# Designing a nanobody against the acetyltransferase YjcF

The target is YjcF, a GNAT family acetyltransferase from Gammaproteobacteria, possibly a single domain of it.

Target sequence: MEISIGKSPELIEKAQAIRYQVFTVEQSIPNELDFDGLDIVAEHVLVKETNQAVATARLVINADGSSVMARVAVLEVYRGRGIAPLSLIS

Starting nanobody: EVQLQASGGGLVQAGGSLRLSCAASGRTPGIWATAWFRQAPGKEREFVTAIDIVSDTLSYTDSVKGRFTISRDNAKNTVYLEMNSLKPEDTAVYYCATTRTYPPGGGLYESDYDYWGQGTQVTVSS

Predicted starting complex, target first:
Amino acid sequence: MEISIGKSPELIEKAQAIRYQVFTVEQSIPNELDFDGLDIVAEHVLVKETNQAVATARLVINADGSSVMARVAVLEVYRGRGIAPLSLIS
Amino acid sequence: EVQLQASGGGLVQAGGSLRLSCAASGRTPGIWATAWFRQAPGKEREFVTAIDIVSDTLSYTDSVKGRFTISRDNAKNTVYLEMNSLKPEDTAVYYCATTRTYPPGGGLYESDYDYWGQGTQVTVSS
């Protein structure tokens, strides 16, 4: 299992694809609610298993220096394999 | 919602090279994979190559391996197909296609893709 964290365009692009699949396709959340314009300024977590990205989360730093983890998404085929949100916290 | 514009086709001599472009516009955040398919006269449309953006996996049909290269420039929302050592058998209309959903066929099948470009003609003369 490999974890990447950053703001690179490549990470953002992968995070957006996973979130679109989970939130919009699976959960019917309007795309405009997921894609709110903050992706370019946020940190993104990407979790890979055997070179396949399987999960993501978004970290936004508040003005007071605290961070908020949100937009946690795990691809359906990998749910229940212990890939879960605990790996996203590290 | 995603519009694709394929371009860069033309007439070349056998052994020549072309670079095709597939530019995406519209609601492009969330693209999962992009592929090139081709259709020669009188034949069914066939898979050529794909890039899975989420996994960084590149796929090629056997007949183009070593001659064709797919690549991506995410700043321009554009996928390229570099075609080298072209053969008359490569003559076809080349279509790019994309999906914003997980491709259940691994990106190898037309049914994996929701959005299609108009196509660009590639003609390789002997």

The target's site spans helical residues such as Glu13, Ala17 and Tyr20, strand residues Lys48, Gln52 and Ala53, and loop residues Phe35 and Leu75. Every structure and effect described here is predicted, and none is measured.

All changes are in the nanobody, which is numbered sequentially. Each variant is built on and compared with the current lead, initially the starting design.

## D56L and Y102H

Asp56 in CDR2 forms salt bridges with target Lys14 and Lys48, though it lies near the like-charged target Glu10. Tyr102 in CDR3 makes a backbone hydrogen bond to target Gln21. What do leucine and histidine do here?

The pair is predicted to be very harmful, leaving no reliable pose. Leucine cannot form salt bridges, but either change could be responsible.

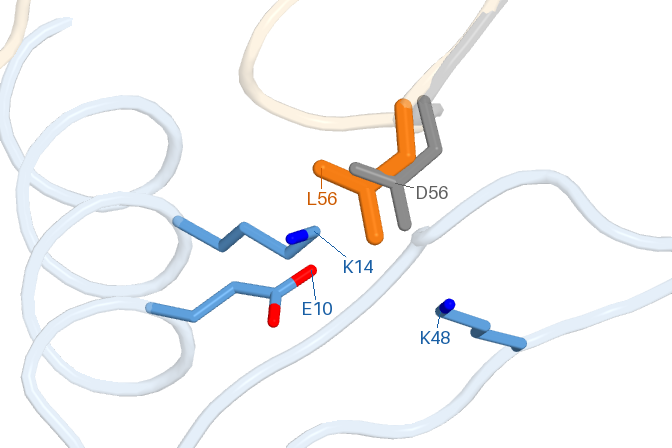
D56L laid onto the earlier pose near target Glu10, Lys14 and Lys48, with the old side chain gray, the new one orange and target residues blue. In every panel, a dashed line is a polar contact in that particular model; a bond that most other predictions lack is treated as absent in the text.

## V54A

Val54 in CDR2 rests against target Ile18 and Ala53. How does a smaller side chain fare?

The variant badly underperforms in silico and cannot be placed with confidence. Alanine probably leaves this hydrophobic patch underfilled.

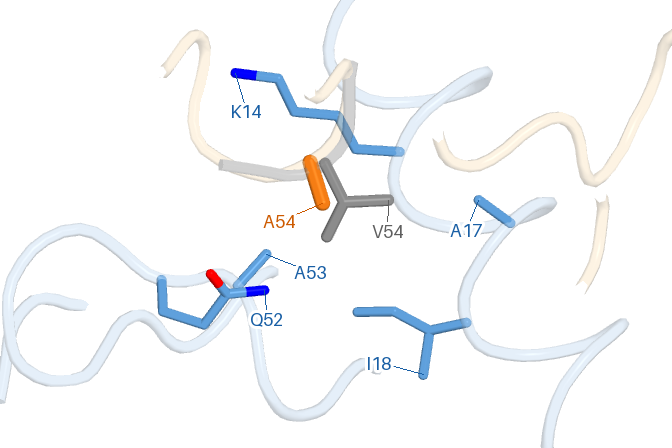
V54A beside target Ile18 and Ala53.

## S55N and Y102K

Ser55 in CDR2 only grazes target Asn51 and Gln52, while Tyr102 bonds to target Gln21 through the backbone. What follows from asparagine and lysine?

The modelled interface improves, and this variant becomes the current lead. Asn55 lies against target Gln52 and hydrogen-bonds to the backbone of target Ala53, and Lys102 keeps the backbone bond. Nanobody Thr101 gains contact with target Tyr20, while nanobody Arg27 loses its salt bridge to target Glu32. The new hydrogen bond may help, but neither change can be credited alone.

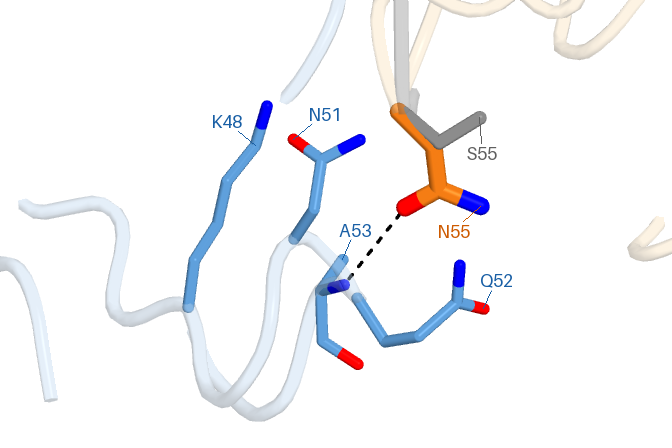
S55N beside target Gln52 and Ala53.

## I53D and N55L

Ile53 in CDR2 now just brushes target Glu13 and Lys14, and Asn55 engages target Gln52 and Ala53. What if they become aspartate and leucine?

By the model, this variant is far less likely to bind, and its position is uncertain. Aspartate may repel target Glu13, and leucine lacks a polar side chain, so either could be at fault.

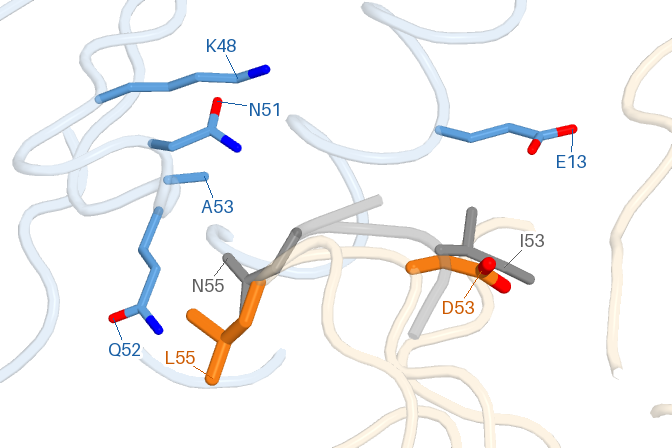
I53D and N55L near target Glu13, Gln52 and Ala53.

## N55I

Asn55 contacts target Gln52 and bonds to the backbone of target Ala53. What does isoleucine alone do?

The modelled interface deteriorates sharply. Ile55 still meets target Gln52, but the hydrogen bond disappears, and nanobody Trp32 and Thr101 lose target Ile18 and Tyr20, respectively. New contacts with target Glu13 do not compensate, suggesting that the bond helps seat the nanobody.

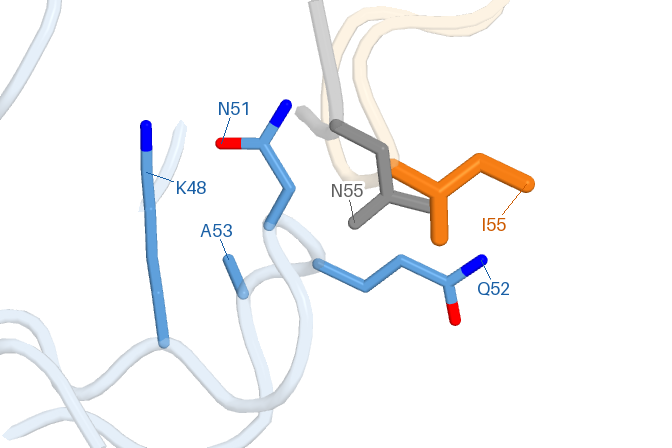
N55I beside target Gln52 and Ala53.

## V54L

Val54 sits against target Ile18. How does a longer side chain compare?

This change is predicted to be very harmful. Leu54 reaches target Lys14, Ile18 and Ala53, but nanobody Trp32 loses target Ala17 and Ile18. The extra bulk may push Trp32 away; together with V54A, this suggests a space sized for valine.

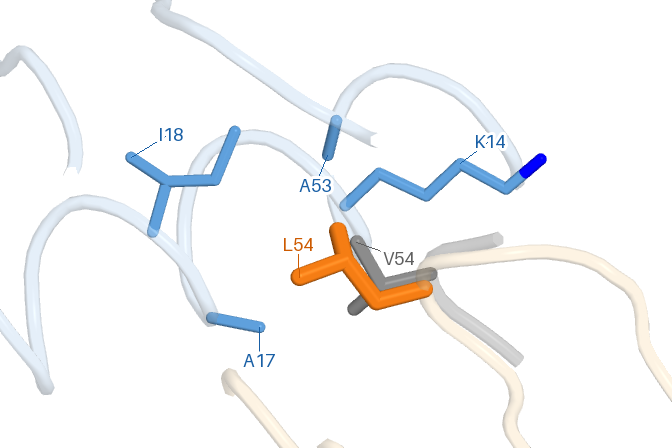
V54L among target Lys14, Ala17, Ile18 and Ala53.

## P29E

Pro29 in CDR1 leans on target Phe35. What is the effect of glutamate?

The variant underperforms in silico. Glu29 keeps target Phe35 and adds target Gln16, and nanobody Asn55 gains a backbone hydrogen bond to target Asn51. These gains do not explain the result; proline's rigidity may matter to the loop.

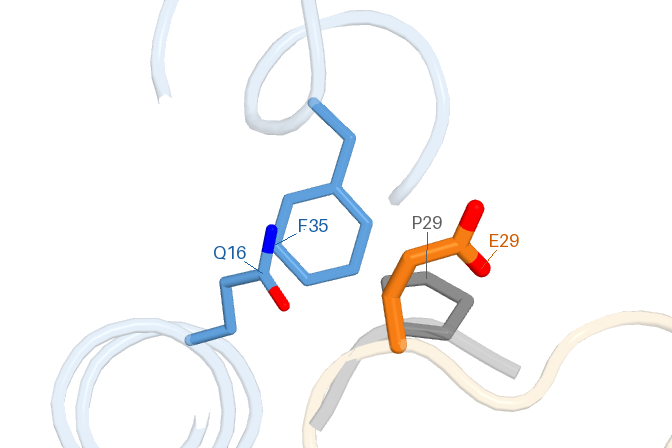
P29E beside target Gln16 and Phe35.

## I31E

Ile31 in CDR1 makes only glancing contact with target Glu13 and Ala17. How does glutamate fare here?

The variant is much less likely to bind, by the model, and no dependable pose emerges. Repulsion from target Glu13 is a plausible cause.

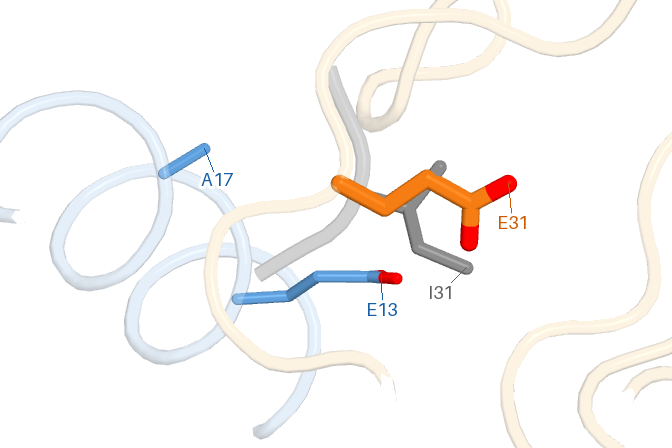
I31E laid onto the earlier pose near target Glu13 and Ala17.

## R100F

Arg100 in CDR3 lies along target Tyr20. What happens with an aromatic ring in its place?

The change is predicted to be harmless but brings no clear gain, so the current lead stays. Phe100 keeps the contact, while nanobody Pro29 shifts from target Phe35 to Tyr20. Arginine's charge appears dispensable here.

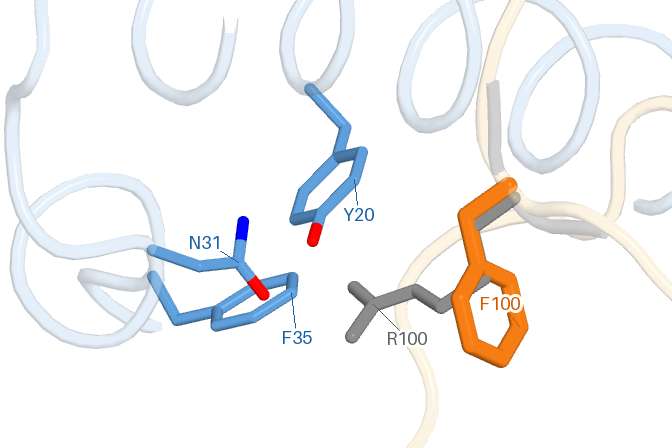
R100F near target Tyr20, Asn31 and Phe35.

## G30D and D56E

Gly30 in CDR1 skims target Glu13, Gln16 and Ala17, and Asp56 pairs with target Lys14 and Lys48. What comes of aspartate at 30 and glutamate at 56?

In silico the pair underperforms severely, with no trustworthy placement. Asp30 may repel target Glu13, or the longer Glu56 may fit the lysines poorly; the two effects cannot be separated.

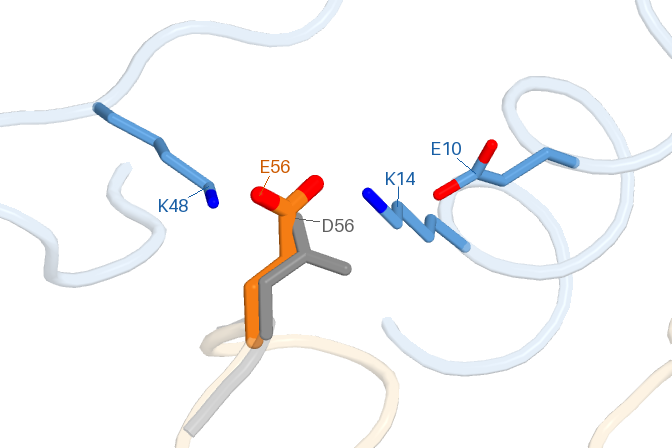
D56E laid onto the earlier pose near target Glu10, Lys14 and Lys48.

## I31L

Ile31 sits at the fringe of target Glu13 and Ala17. What does its isomer leucine do?

The change is predicted to be helpful and joins the current lead. Leu31 makes the same faint contacts, so these do not explain the gain. Moving the branch away from the backbone may ease the loop's shape.

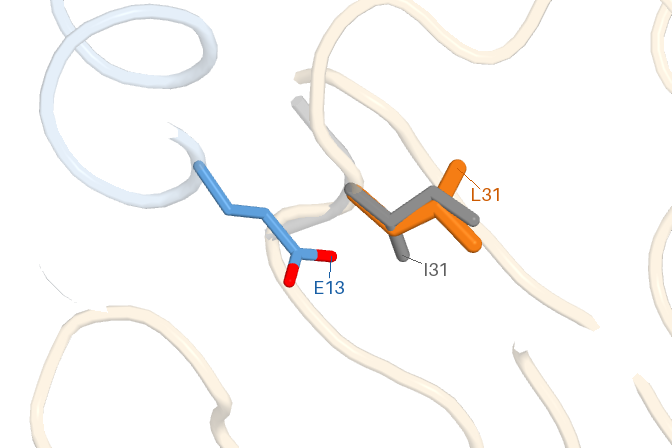
I31L beside target Glu13.

## W32V

Trp32 in CDR1 covers target Ala17, Ile18, Gln21 and Leu75. How does valine compare?

The modelled interface deteriorates drastically, and the nanobody has no well-defined position. Valine is probably too small to cover this largely hydrophobic surface.

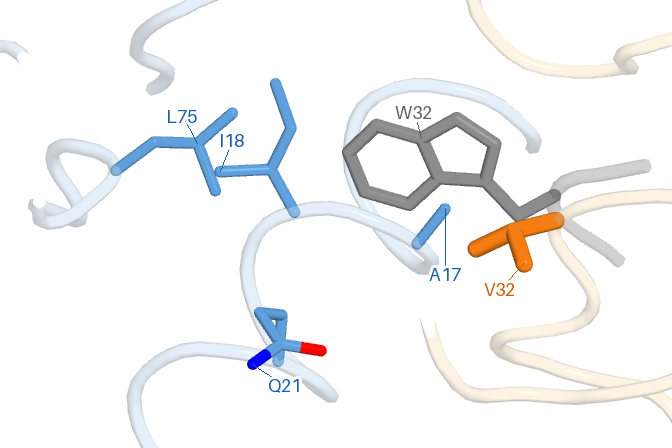
W32V among target Ala17, Ile18, Gln21 and Leu75.

## R100Y

In the current lead, Arg100 contacts target Tyr20 and hydrogen-bonds to target Asn31. What does tyrosine bring?

By the model, binding becomes far less likely. Tyr100 keeps target Tyr20, while nanobody Arg27 takes over bonding to target Asn31. The contacts do not explain why phenylalanine was tolerated; both the hydroxyl and the Leu31 background differ.

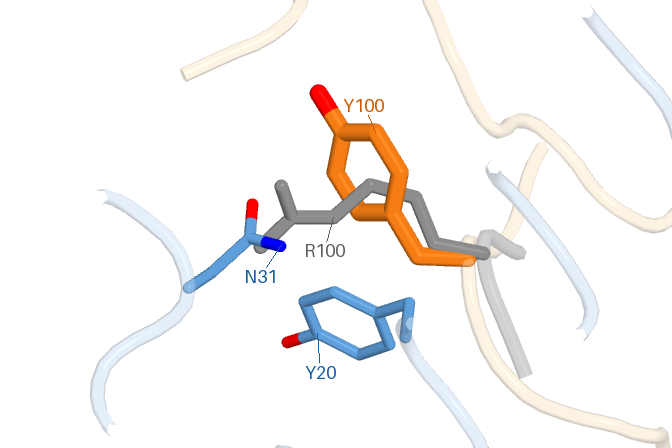
R100Y beside target Tyr20 and Asn31.

## I53L and T57P

In CDR2, Ile53 lightly touches target Glu13 and Lys14, and Thr57 grazes target Asn51. How do leucine and proline fare?

Together they are predicted to be highly harmful, and the pose becomes uncertain. Proline may distort the loop carrying nanobody residues 54 to 56, though leucine could also contribute.

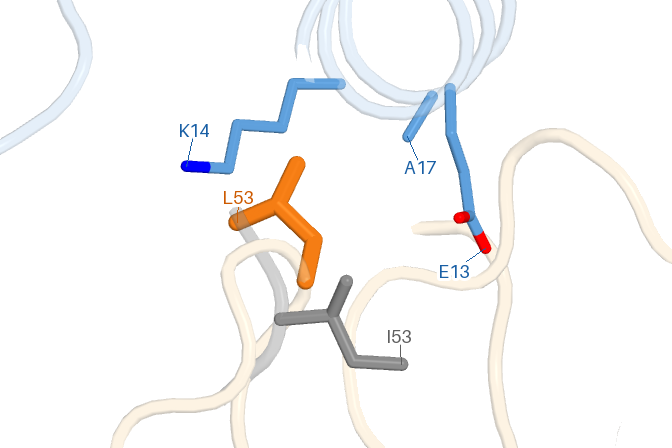
I53L laid onto the earlier pose near target Glu13, Lys14 and Ala17.

## G30W

Gly30 has no side chain and scarcely meets target Glu13, Gln16 and Ala17. What happens with tryptophan?

The variant outperforms the current lead in silico and replaces it. Trp30 spreads across target Glu13, Gln16, Ala17, Tyr20 and Phe35, and nanobody Leu31 gains a backbone hydrogen bond to target Glu13. Covering this surface apparently outweighs the loss of nanobody Arg100's contacts with target Tyr20 and Asn31.

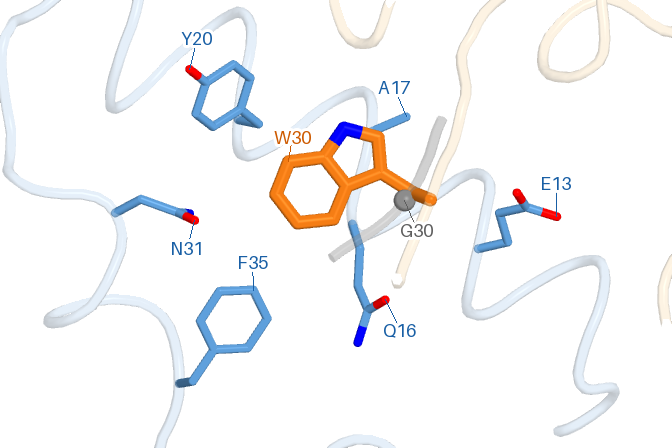
G30W among target Glu13, Gln16, Ala17, Tyr20 and Phe35.

## W30Y and N55W

Trp30 covers target Glu13, Gln16, Ala17, Tyr20 and Phe35. Asn55 contacts target Gln52 and bonds to target Lys48 and Ala53. What do tyrosine at 30 and tryptophan at 55 do?

The modelled interface deteriorates greatly. Tyr30 bonds to target Asn31 but loses target Glu13, as does nanobody Leu31, while nanobody Arg100 regains its contacts. Trp55 keeps the bond to target Ala53 but not Lys48. Either set of losses could matter.

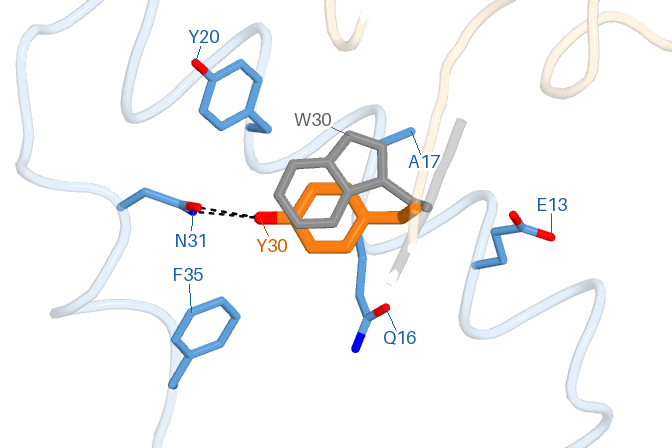
W30Y among target Glu13, Tyr20, Asn31 and Phe35.

## W30I and L31H

Trp30 spans the surface from target Glu13 to Phe35, and Leu31 bonds to target Glu13 through the backbone. What results from isoleucine and histidine?

The variant underperforms in silico. Ile30 reaches only target Gln16 and Ala17, and His31 holds no steady contact, although nanobody Arg100 recovers target Tyr20 and Asn31. Reduced coverage and the lost bond are both plausible causes.

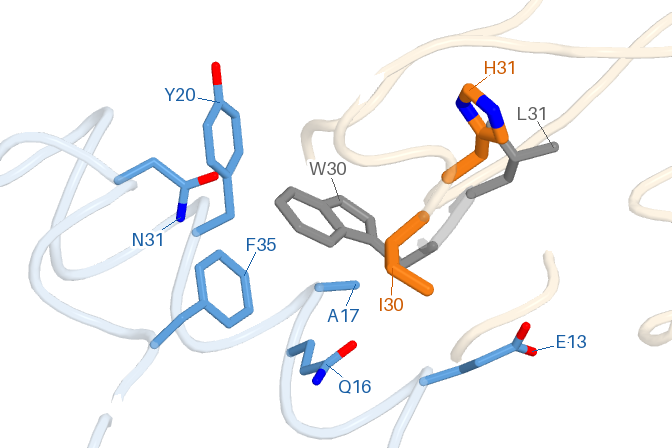
W30I and L31H near target Glu13, Gln16 and Ala17.

## What this target wants from a binder

The best design carries G30W, I31L, S55N and Y102K. It far outperforms the start in silico, and its interface is confidently predicted.

Final nanobody: EVQLQASGGGLVQAGGSLRLSCAASGRTPWLWATAWFRQAPGKEREFVTAIDIVNDTLSYTDSVKGRFTISRDNAKNTVYLEMNSLKPEDTAVYYCATTRTKPPGGGLYESDYDYWGQGTQVTVSS

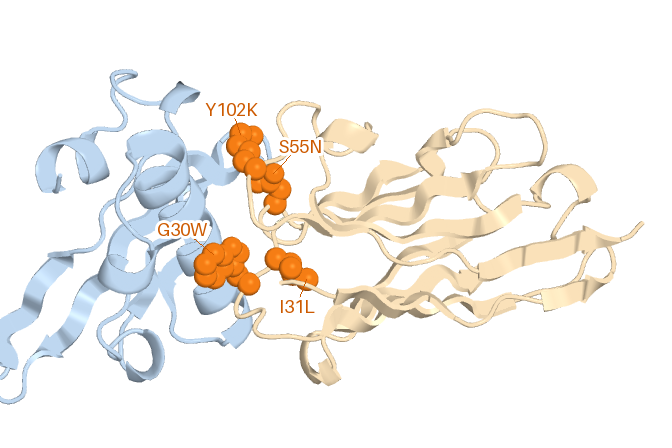
The whole final complex, with the target pale blue, the nanobody pale orange and changed side chains as orange spheres.

The predictions favor broad aromatic side chains in CDR1: Trp30 over target Glu13, Gln16, Ala17, Tyr20 and Phe35, and Trp32 over target Ala17, Ile18, Gln21 and Leu75. Between them, leucine is preferred at 31.

In CDR2 they favor compact Val54 against target Ile18, polar Asn55 bonding along the target strand, and acidic Asp56 between target Lys14 and Lys48, though Asp56 is never changed alone. Framework Arg72 pairs with target Glu13. In CDR3, Thr101 meets target Tyr20, and Lys102 meets target Gln21 and Leu75.

The predictions argue against acidic residues near target Glu13, shrinking Trp32, resizing Val54, isoleucine at 55, glutamate at 29 and tyrosine at 100. Extra contacts are a poor guide when they come at the expense of these central interactions.